Client: What is the starting design, and how does it sit?

Consultant: It is a nanobody against a nucleotidyltransferase domain from Archaeoglobales. The structures and binding outcomes here are all computational predictions, not measured in the lab.

Target: MIYQPALSETKRAAIDEFVRELMKRYGERVKRVILFGSVARGDIHSESDIDVLIIGSLTLDDVIGISYPILLKYGELISPHIMSEEHYSMLKSRNSGFIKSVEREGIVLV

Starting nanobody: DVQLVESGGGLVQPGGSLRLSCAASESLENLPRMAWYRQGPGEQRELVAVILLSGRAFYADSVKGRFTISRDNAKNMVYLLMSNLRPEDTAVYYCNRVGARPWGQGTQVTVSS

Here is the predicted structure of the unmutated complex.
């Protein structure tokens, strides 16, 4: 269950279904899933996308196969950002501003 | 930025077919995720179909098996072939990039019983 009191019912349902389907289909290839951006900060507007960082060995096509049916069902666009664990570690070691903000503000889902 | 103009709507009997067209002002090679949406009377706009640059397509359950989205990159056109139309398919249909604003004028489809 995601604790974010500003999160709408459709966004909550979309995120829950996304994580469930992702882990069901690709669980062995997923290391971490982190909700970030405006939704994670609680600065949510009705038109806000749902930004997720997925650390694992997946392609964009793998994730679109889950996120686009969710978009069609709930009207909520999940914007995936996918990287390997090695790439994540490299960006962290280089003091990436993106990684810093995800670590500061992100909500770990997996 | 990109202009998208919908056309091909009209009045059709239940069970009929229509092909909607969406003309893009720039190359579709730069528009990797295109979609058709619709808005019925008193309803919220809903996504109907999506097509990727690769040709992979996704459909709402309500239209799956009856509607086909396609793209012709050479003509900068996106299409929606609608078959076995039902009164509940009555709506203004809009073409856009997934997640983008603003909306065009749309094209009216009316399925009269």
């Amino acid at each position: 269950m995601i604790y974010q009191p500003a999160l709408s019912e459709t966004k909550r349902a979309a995120i829950d279904e996304f994580v469930r389907e992702l882990m069901k289909r690709y669980g062995e290839r997923v290391k971490r899933v982190i909700l970030f951006g405006s939704v994670a900060r609680g600065d949510i507007h009705s038109e806000s996308d749902i930004d997720v960082l997925i650390i694992g060995s997946l392609t964009l096509d793998d994730v679109i196969g889950i996120s686009y049916p969710i978009l069609l069902k709930y009207g909520e666009l999940i914007s995936p950002h996918i990287m390997s664990e090695e790439h994540y570690s490299m960006l962290k070691s280089r003091n990436s501003g993106f990684i810093k903000s995800v670590e500061r503000e992100g909500i770990v889902l997996v | 930025d990109v202009q998208l103009v919908e056309s091909g709507g009209g009045l059709v009997q239940p069970g009929g077919s229509l092909r909607l067209s969406c003309a893009a002002s720039e190359s579709l090679e730069n528009l990797p995720r295109m979609a058709w949406y619709r808005q019925g009377p008193g309803e919220q706009r809903e996504l109907v179909a999506v097509i990727l640059l690769s040709g992979r397509a996704f459909y709402a359950d309500s239209v799956k098996g009856r509607f086909t989205i396609s793209r012709d990159n050479a003509k900068n056109m996106v299409y929606l072939l609608m078959s076995n139309l039902r009164p509940e398919d009555t709506a203004v249909y809009y073409c856009n990039r997934v997640g983008a604003r603003p909306w065009g004028q749309g094209t009216q489809v009316t399925v009269s019983s």

Numbering runs sequentially along each chain, not by an antibody scheme.

The nanobody rests on a target helix, centered on Tyr68. The nanobody's Arg33, in CDR1, hydrogen-bonds to that tyrosine and lies against it. Val50, Leu52 and Phe58 in CDR2 also press on the ring, and Phe58 covers target Ile64 and Pro69 as well. Framework Leu47 meets target Leu71 and Leu72, and Val98 in CDR3 meets target Leu77.

Client: What about valine 50 to asparagine with glycine 99 to valine?

Consultant: Val50 sits against target Tyr68, while Gly99 in CDR3 only grazes target Leu77. The candidate ranks far worse, with no reliable pose. A polar amide may suit the hydrophobic contact poorly, though either mutation could be responsible.

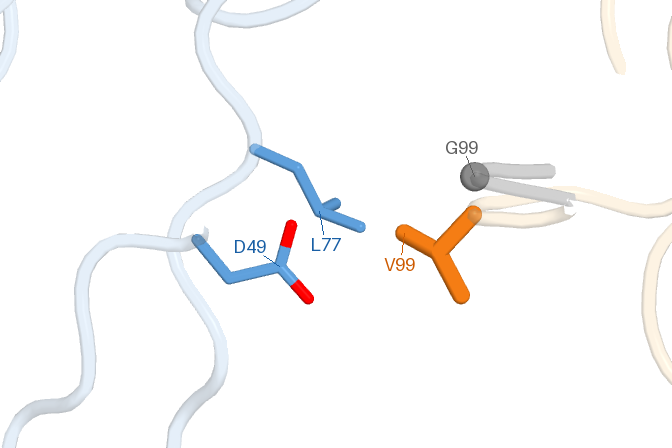
Glycine 99 to valine, overlaid on the earlier pose near target Asp49 and Leu77, with old side chains gray, new ones orange and target residues blue. In every panel, a dashed line is a polar contact in that particular model; some don't hold up in repeat predictions, and the text doesn't count them.

Client: And arginine 56 to phenylalanine with phenylalanine 58 to leucine?

Consultant: Arg56 in CDR2 brushes target Asp61 and Gly65, and Phe58 spans the helix. The predicted loss is large, and no clear placement emerges. Leucine probably cannot match the ring's broad surface, and phenylalanine offers an aspartate no charge.

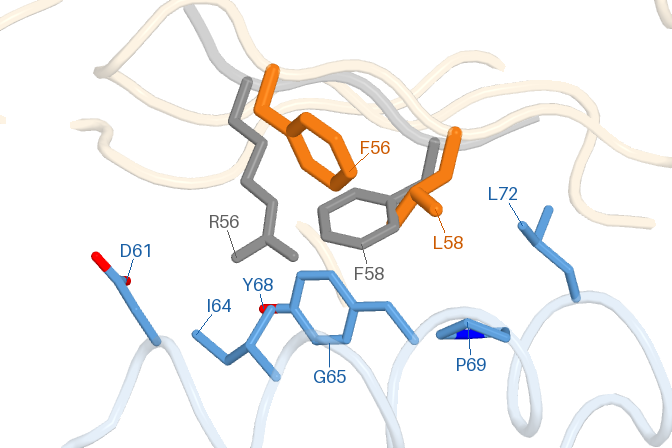
Phenylalanine 58 to leucine and arginine 56 to phenylalanine, by target Asp61, Ile64 and Tyr68.

Client: How about leucine 28 to isoleucine, glutamate 29 to serine and arginine 56 to isoleucine?

Consultant: The two CDR1 residues have no lasting target contact, and Arg56 lies lightly by target Asp61. The calculation strongly disfavors this set and leaves the pose uncertain. Losing the arginine is a plausible cause, but CDR1 could also change shape.

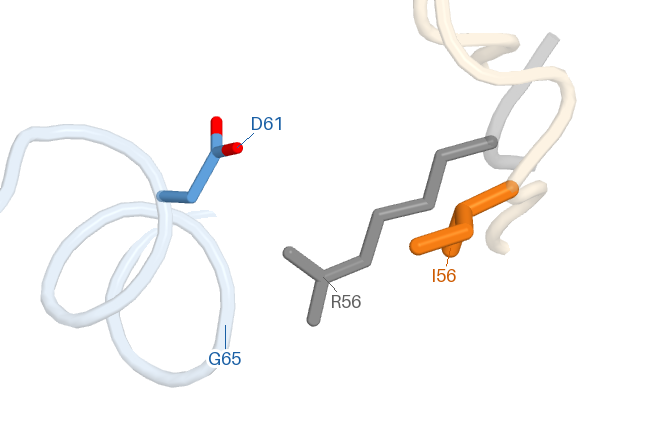
Arginine 56 to isoleucine, near target Asp61 and Gly65.

Client: What of alanine 57 to threonine with alanine 100 to glycine?

Consultant: Neither alanine, in CDR2 and CDR3 respectively, holds onto the target. This candidate ranks better and becomes the current lead. The new residues make no stable contact either, so contacts at these positions do not explain the gain. In this model, Arg56 hydrogen-bonds to the backbone of target Asp61, Phe58 also covers target Gly65, and Val98 lies against target Tyr68.

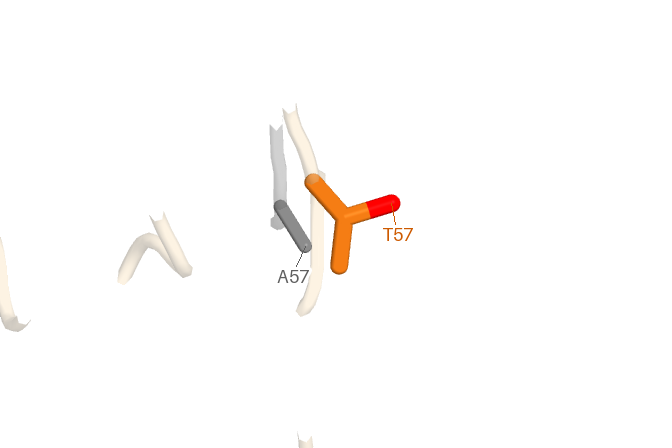
Alanine 57 to threonine, with no target residue close enough to draw.

Client: Suppose we take leucine 52 to proline, phenylalanine 58 to methionine and tyrosine 59 to phenylalanine?

Consultant: Leu52 and Phe58 both press on target Tyr68, and Tyr59 in CDR2 skims target Leu72. These mutations are predicted to impair binding severely, with no dependable pose. Proline may distort the loop, while flexible methionine lacks a flat face to lay on the helix.

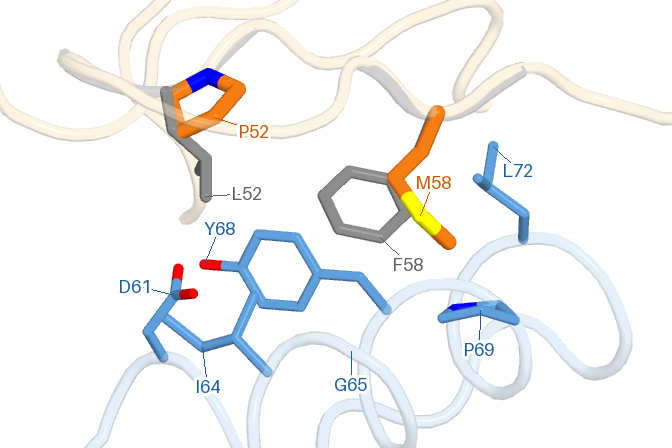
Phenylalanine 58 to methionine and leucine 52 to proline, overlaid on the earlier pose by target Ile64, Tyr68 and Pro69.

Client: And valine 50 to methionine with leucine 52 to valine?

Consultant: Both original residues lean on target Tyr68. The pair ranks far below the current lead and finds no settled position. Both replacements are hydrophobic, but one is longer and one shorter, which suggests that shape matters around the tyrosine.

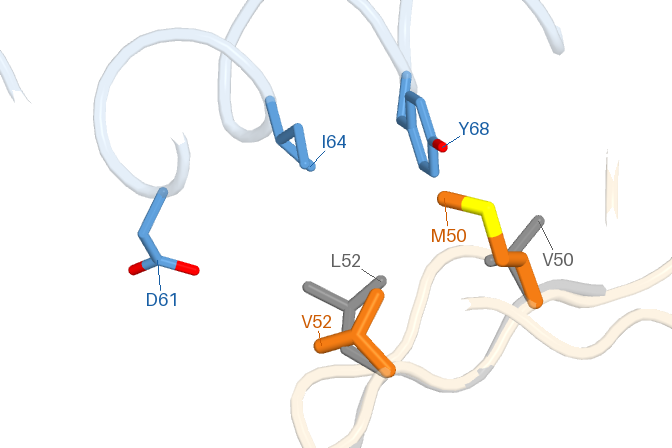
Valine 50 to methionine and leucine 52 to valine, overlaid on the earlier pose by target Ile64 and Tyr68.

Client: What happens with arginine 56 to tyrosine and valine 98 to glycine?

Consultant: Arg56 bonds to the backbone of target Asp61, and Val98 touches target Tyr68. The combination is predicted to be very harmful, and its placement is unresolved. It may weaken two separate holds, as glycine has no side chain to pack and tyrosine lacks arginine's flexible, charged tip.

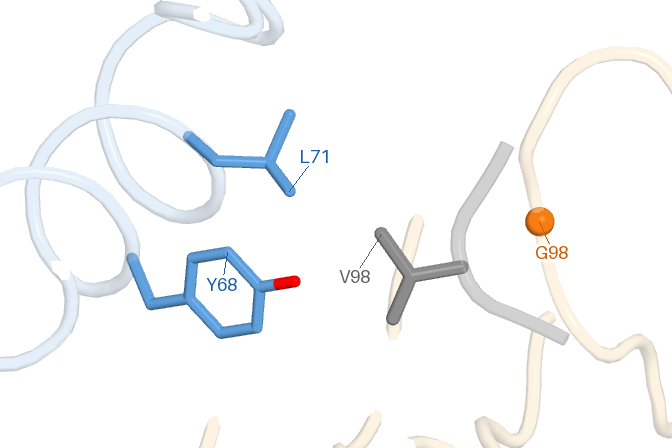
Valine 98 to glycine, overlaid on the earlier pose by target Tyr68 and Leu71.

Client: Consider arginine 33 to lysine, phenylalanine 58 to alanine and tyrosine 59 to leucine.

Consultant: Arg33 hydrogen-bonds to target Tyr68, Phe58 covers the helix, and Tyr59 just reaches target Leu72. This is a large predicted loss without a trustworthy pose. Alanine would leave much of the helix bare, and lysine keeps arginine's charge but not its flat guanidinium group.

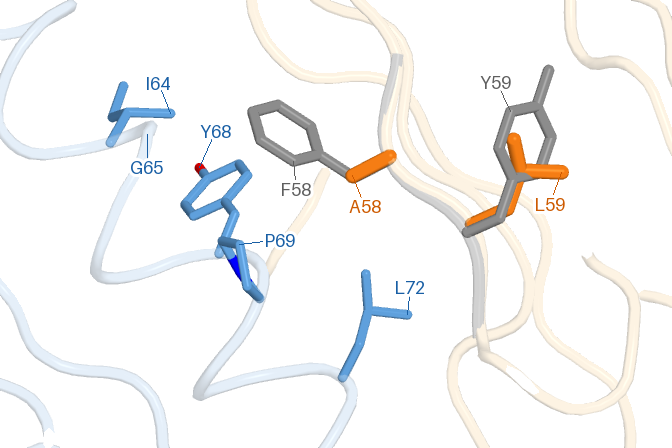
Phenylalanine 58 to alanine and tyrosine 59 to leucine, overlaid on the earlier pose by target Tyr68, Pro69 and Leu72.

Client: What about leucine 52 to glycine, arginine 56 to valine and phenylalanine 58 to proline?

Consultant: Leu52 and Phe58 flank target Tyr68, and Arg56 holds the backbone of target Asp61. The calculation heavily disfavors the candidate, with no convincing arrangement. All three side chains shrink, probably stripping CDR2 of much of its contact surface.

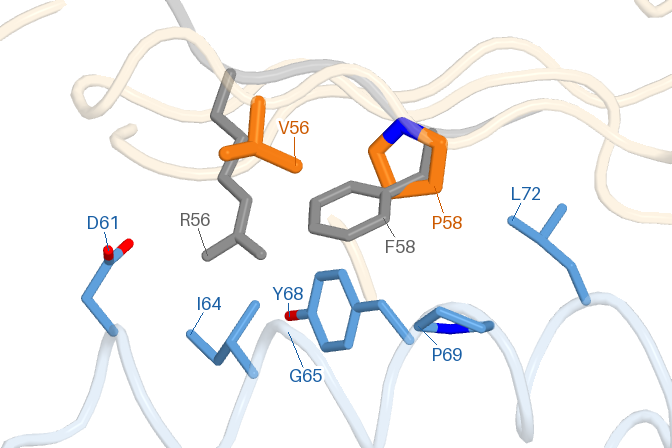
Phenylalanine 58 to proline and arginine 56 to valine, overlaid on the earlier pose by target Asp61, Ile64 and Tyr68.

Client: And glutamate 29 to alanine with proline 32 to histidine?

Consultant: Both lie in CDR1 without persistent target contact. The candidate ranks worse. The replacements do not engage the target either, so the contacts offer no explanation, although proline might help shape the loop beside Arg33.

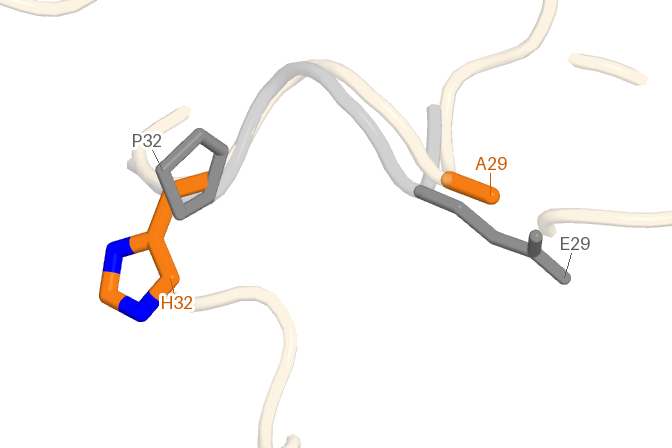
Glutamate 29 to alanine and proline 32 to histidine, with no target residue close enough to draw.

Client: How about glutamate 29 to leucine, threonine 57 to alanine and glycine 99 to lysine?

Consultant: None of the three has a steady partner in the current lead. The calculation strongly favors this candidate, which takes over as the current lead, keeping Gly100 and restoring Ala57.

Lys99 forms a salt bridge with target Asp49 and a hydrogen bond to the backbone of target Glu47. A long, positive side chain suits this acidic loop and is the likeliest reason, since Leu29 and Ala57 make no stable contact, but it is not tested alone.

Elsewhere, Val50 gains target Leu72, Leu52 gains target Ile64, and Arg56 now shows a salt bridge with target Asp61. Arg33 loses its hydrogen bond to target Tyr68 but stays against the ring, Val98 leaves that ring, and Phe58 lets go of target Gly65.

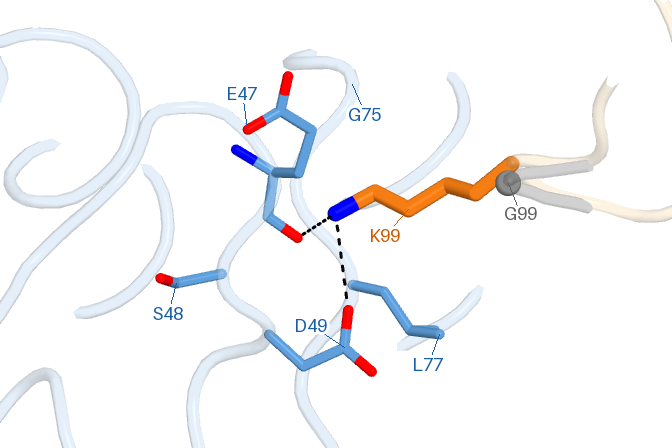
Glycine 99 to lysine, with the old binder overlaid on the new pose, by target Glu47, Ser48 and Asp49.

Client: What of arginine 33 to lysine with arginine 56 to tyrosine?

Consultant: Arg33 rests on target Tyr68, and Arg56 pairs with target Asp61. The candidate ranks much worse and has no well-defined pose. Tyrosine cannot form the salt bridge, and lysine may lie less well against an aromatic ring.

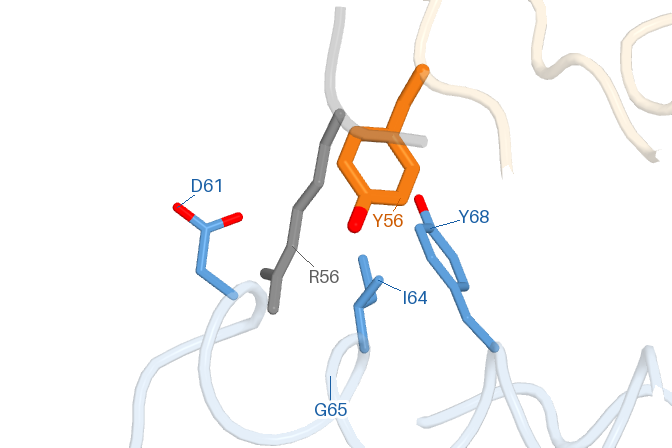
Arginine 56 to tyrosine, by target Asp61, Ile64 and Gly65.

Client: And proline 32 to histidine, lysine 99 to leucine and glycine 100 to alanine?

Consultant: Of these, only Lys99 engages the target, at Glu47 and Asp49. The set is predicted to impair binding greatly. Leu99 settles against target Leu77, the polar bonds to the acidic loop disappear, and Val50 loses target Leu72. Hydrophobic contact seems a poor substitute for the charge pair, though His32 also appears in an earlier predicted loss and Ala100 undoes a mutation carried forward.

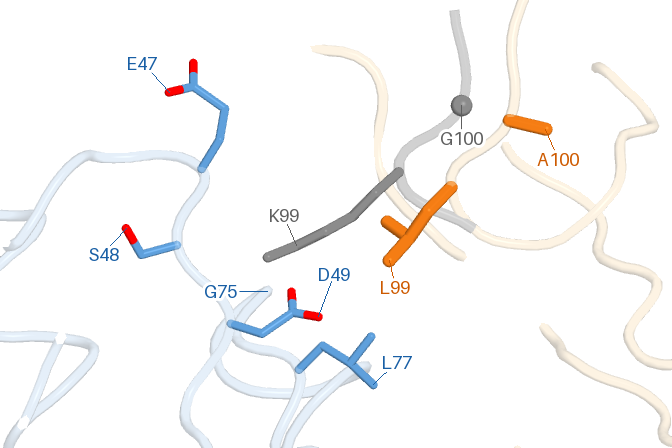
Lysine 99 to leucine and glycine 100 to alanine, near target Glu47, Asp49 and Leu77.

Client: Suppose we take arginine 56 to serine and phenylalanine 58 to tryptophan?

Consultant: Arg56 bridges to target Asp61, and Phe58 fits over target Ile64, Tyr68 and Pro69. A steep predicted loss follows, with the pose in doubt. Serine is short and uncharged, and tryptophan may be too bulky, but their effects cannot be separated.

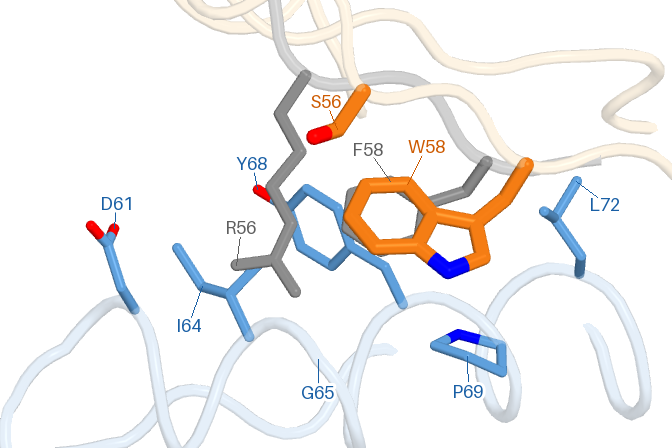
Phenylalanine 58 to tryptophan and arginine 56 to serine, by target Asp61, Tyr68 and Pro69.

Client: What about arginine 33 to tyrosine with valine 50 to threonine?

Consultant: Both touch target Tyr68, and Val50 also meets target Leu72. The pair is strongly disfavored by the calculation and yields no reliable placement. Threonine keeps valine's shape but brings a hydroxyl into a hydrophobic contact, while a rigid tyrosine may not fit where arginine bends.

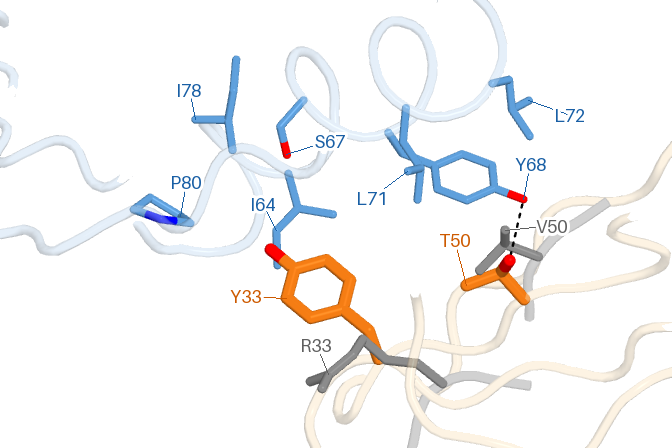
Arginine 33 to tyrosine and valine 50 to threonine, by target Tyr68, Leu71 and Leu72.

Client: And arginine 56 to aspartate, phenylalanine 58 to leucine and tyrosine 59 to isoleucine?

Consultant: Arg56 pairs with target Asp61, Phe58 covers the helix, and Tyr59 grazes target Leu72. This ranks far worse, and the nanobody shifts. Asp56 only brushes target Tyr68, Leu58 lies on target Tyr68, Leu71 and Leu72, and Ile59 still skims Leu72.

Arg33 leaves the target tyrosine for Glu47, Asp49 and Leu77. Val50 loses that tyrosine too, and Leu47 loses target Leu71. Repulsion between Asp56 and target Asp61 may encourage the slide, and the new contacts apparently do not compensate.

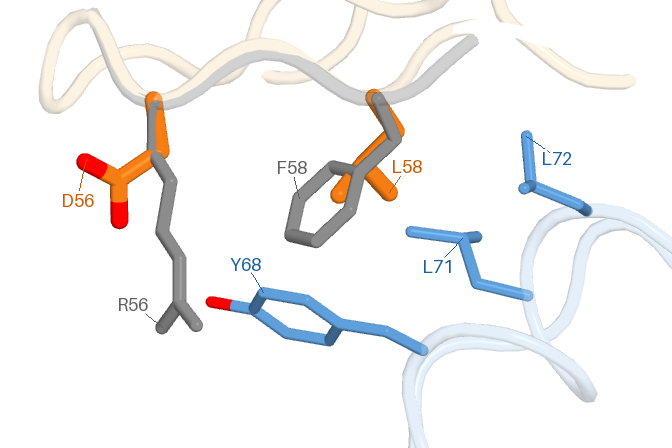
Phenylalanine 58 to leucine and arginine 56 to aspartate, with the old binder overlaid on the new pose, by target Tyr68, Leu71 and Leu72.

Client: How about leucine 52 to valine, phenylalanine 58 to glycine and tyrosine 59 to methionine?

Consultant: Leu52 and Phe58 share target Ile64 and Tyr68, while Tyr59 is marginal at target Leu72. The mutations are predicted to be very harmful, leaving no clear pose. Shortening the leucine and deleting the ring probably opens a gap over the helix.

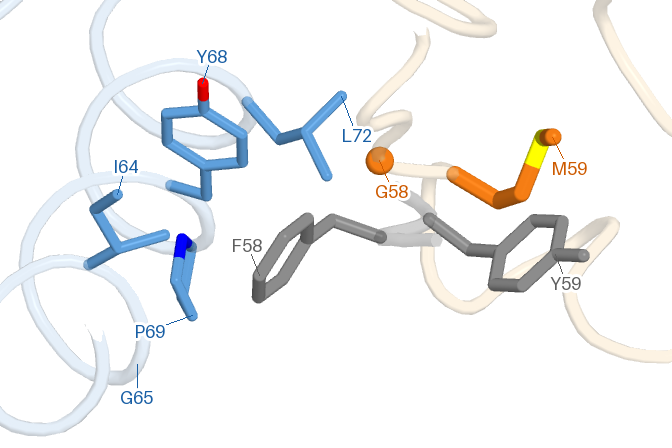
Phenylalanine 58 to glycine and tyrosine 59 to methionine, by target Ile64, Tyr68 and Leu72.

Client: And arginine 56 to phenylalanine, phenylalanine 58 to asparagine and tyrosine 59 to phenylalanine?

Consultant: Arg56 bonds to target Asp61, Phe58 lies across target Ile64, Tyr68 and Pro69, and Tyr59 brushes target Leu72. The candidate ranks far below the current lead, with no settled pose. The chemistry looks mismatched, putting a nonpolar ring by the acid and an amide on the hydrophobic patch.

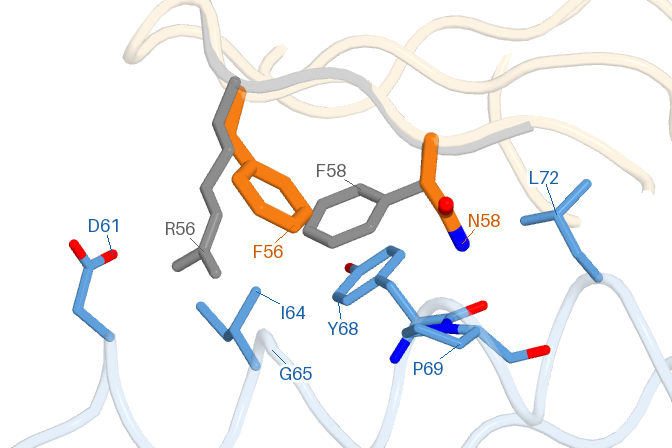
Phenylalanine 58 to asparagine and arginine 56 to phenylalanine, overlaid on the earlier pose by target Asp61, Ile64 and Tyr68.

Client: Which design comes out best overall?

Consultant: The one carrying glutamate 29 to leucine, glycine 99 to lysine and alanine 100 to glycine. It ranks far better than the start, though its predicted interface is only moderately certain.

Final nanobody: DVQLVESGGGLVQPGGSLRLSCAASESLLNLPRMAWYRQGPGEQRELVAVILLSGRAFYADSVKGRFTISRDNAKNMVYLLMSNLRPEDTAVYYCNRVKGRPWGQGTQVTVSS

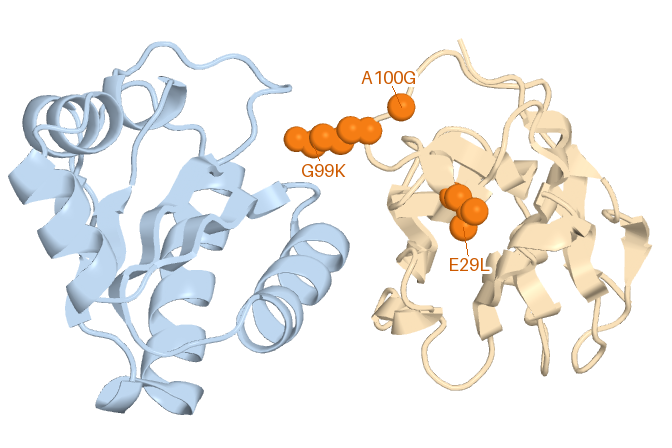
The whole final complex, with the target pale blue, the binder pale orange and side chains that differ from the start as orange spheres.

Client: So what does this target want from a binder?

Consultant: The predictions favor close packing on the helix around target Tyr68, with a positive charge on either side. On the nanobody, that means an aromatic Phe58 over target Ile64, Tyr68 and Pro69, aliphatic Val50 and Leu52 beside the tyrosine, and Arg33 lying against it. Leu47 covers target Leu71 and Leu72, and Val98 adds to the contact with Leu71. The flanking charges are Arg56 for target Asp61 and Lys99 for the loop at target Glu47 and Asp49.

The calculation disfavors candidates that resize the residues around the tyrosine, make position 50 or 58 polar, replace Arg33, or give up either flanking charge. Because the mutations always come in groups, each single preference remains an inference. The pattern the predictions point to is a snug hydrophobic center with long, basic side chains reaching the acids at its edges.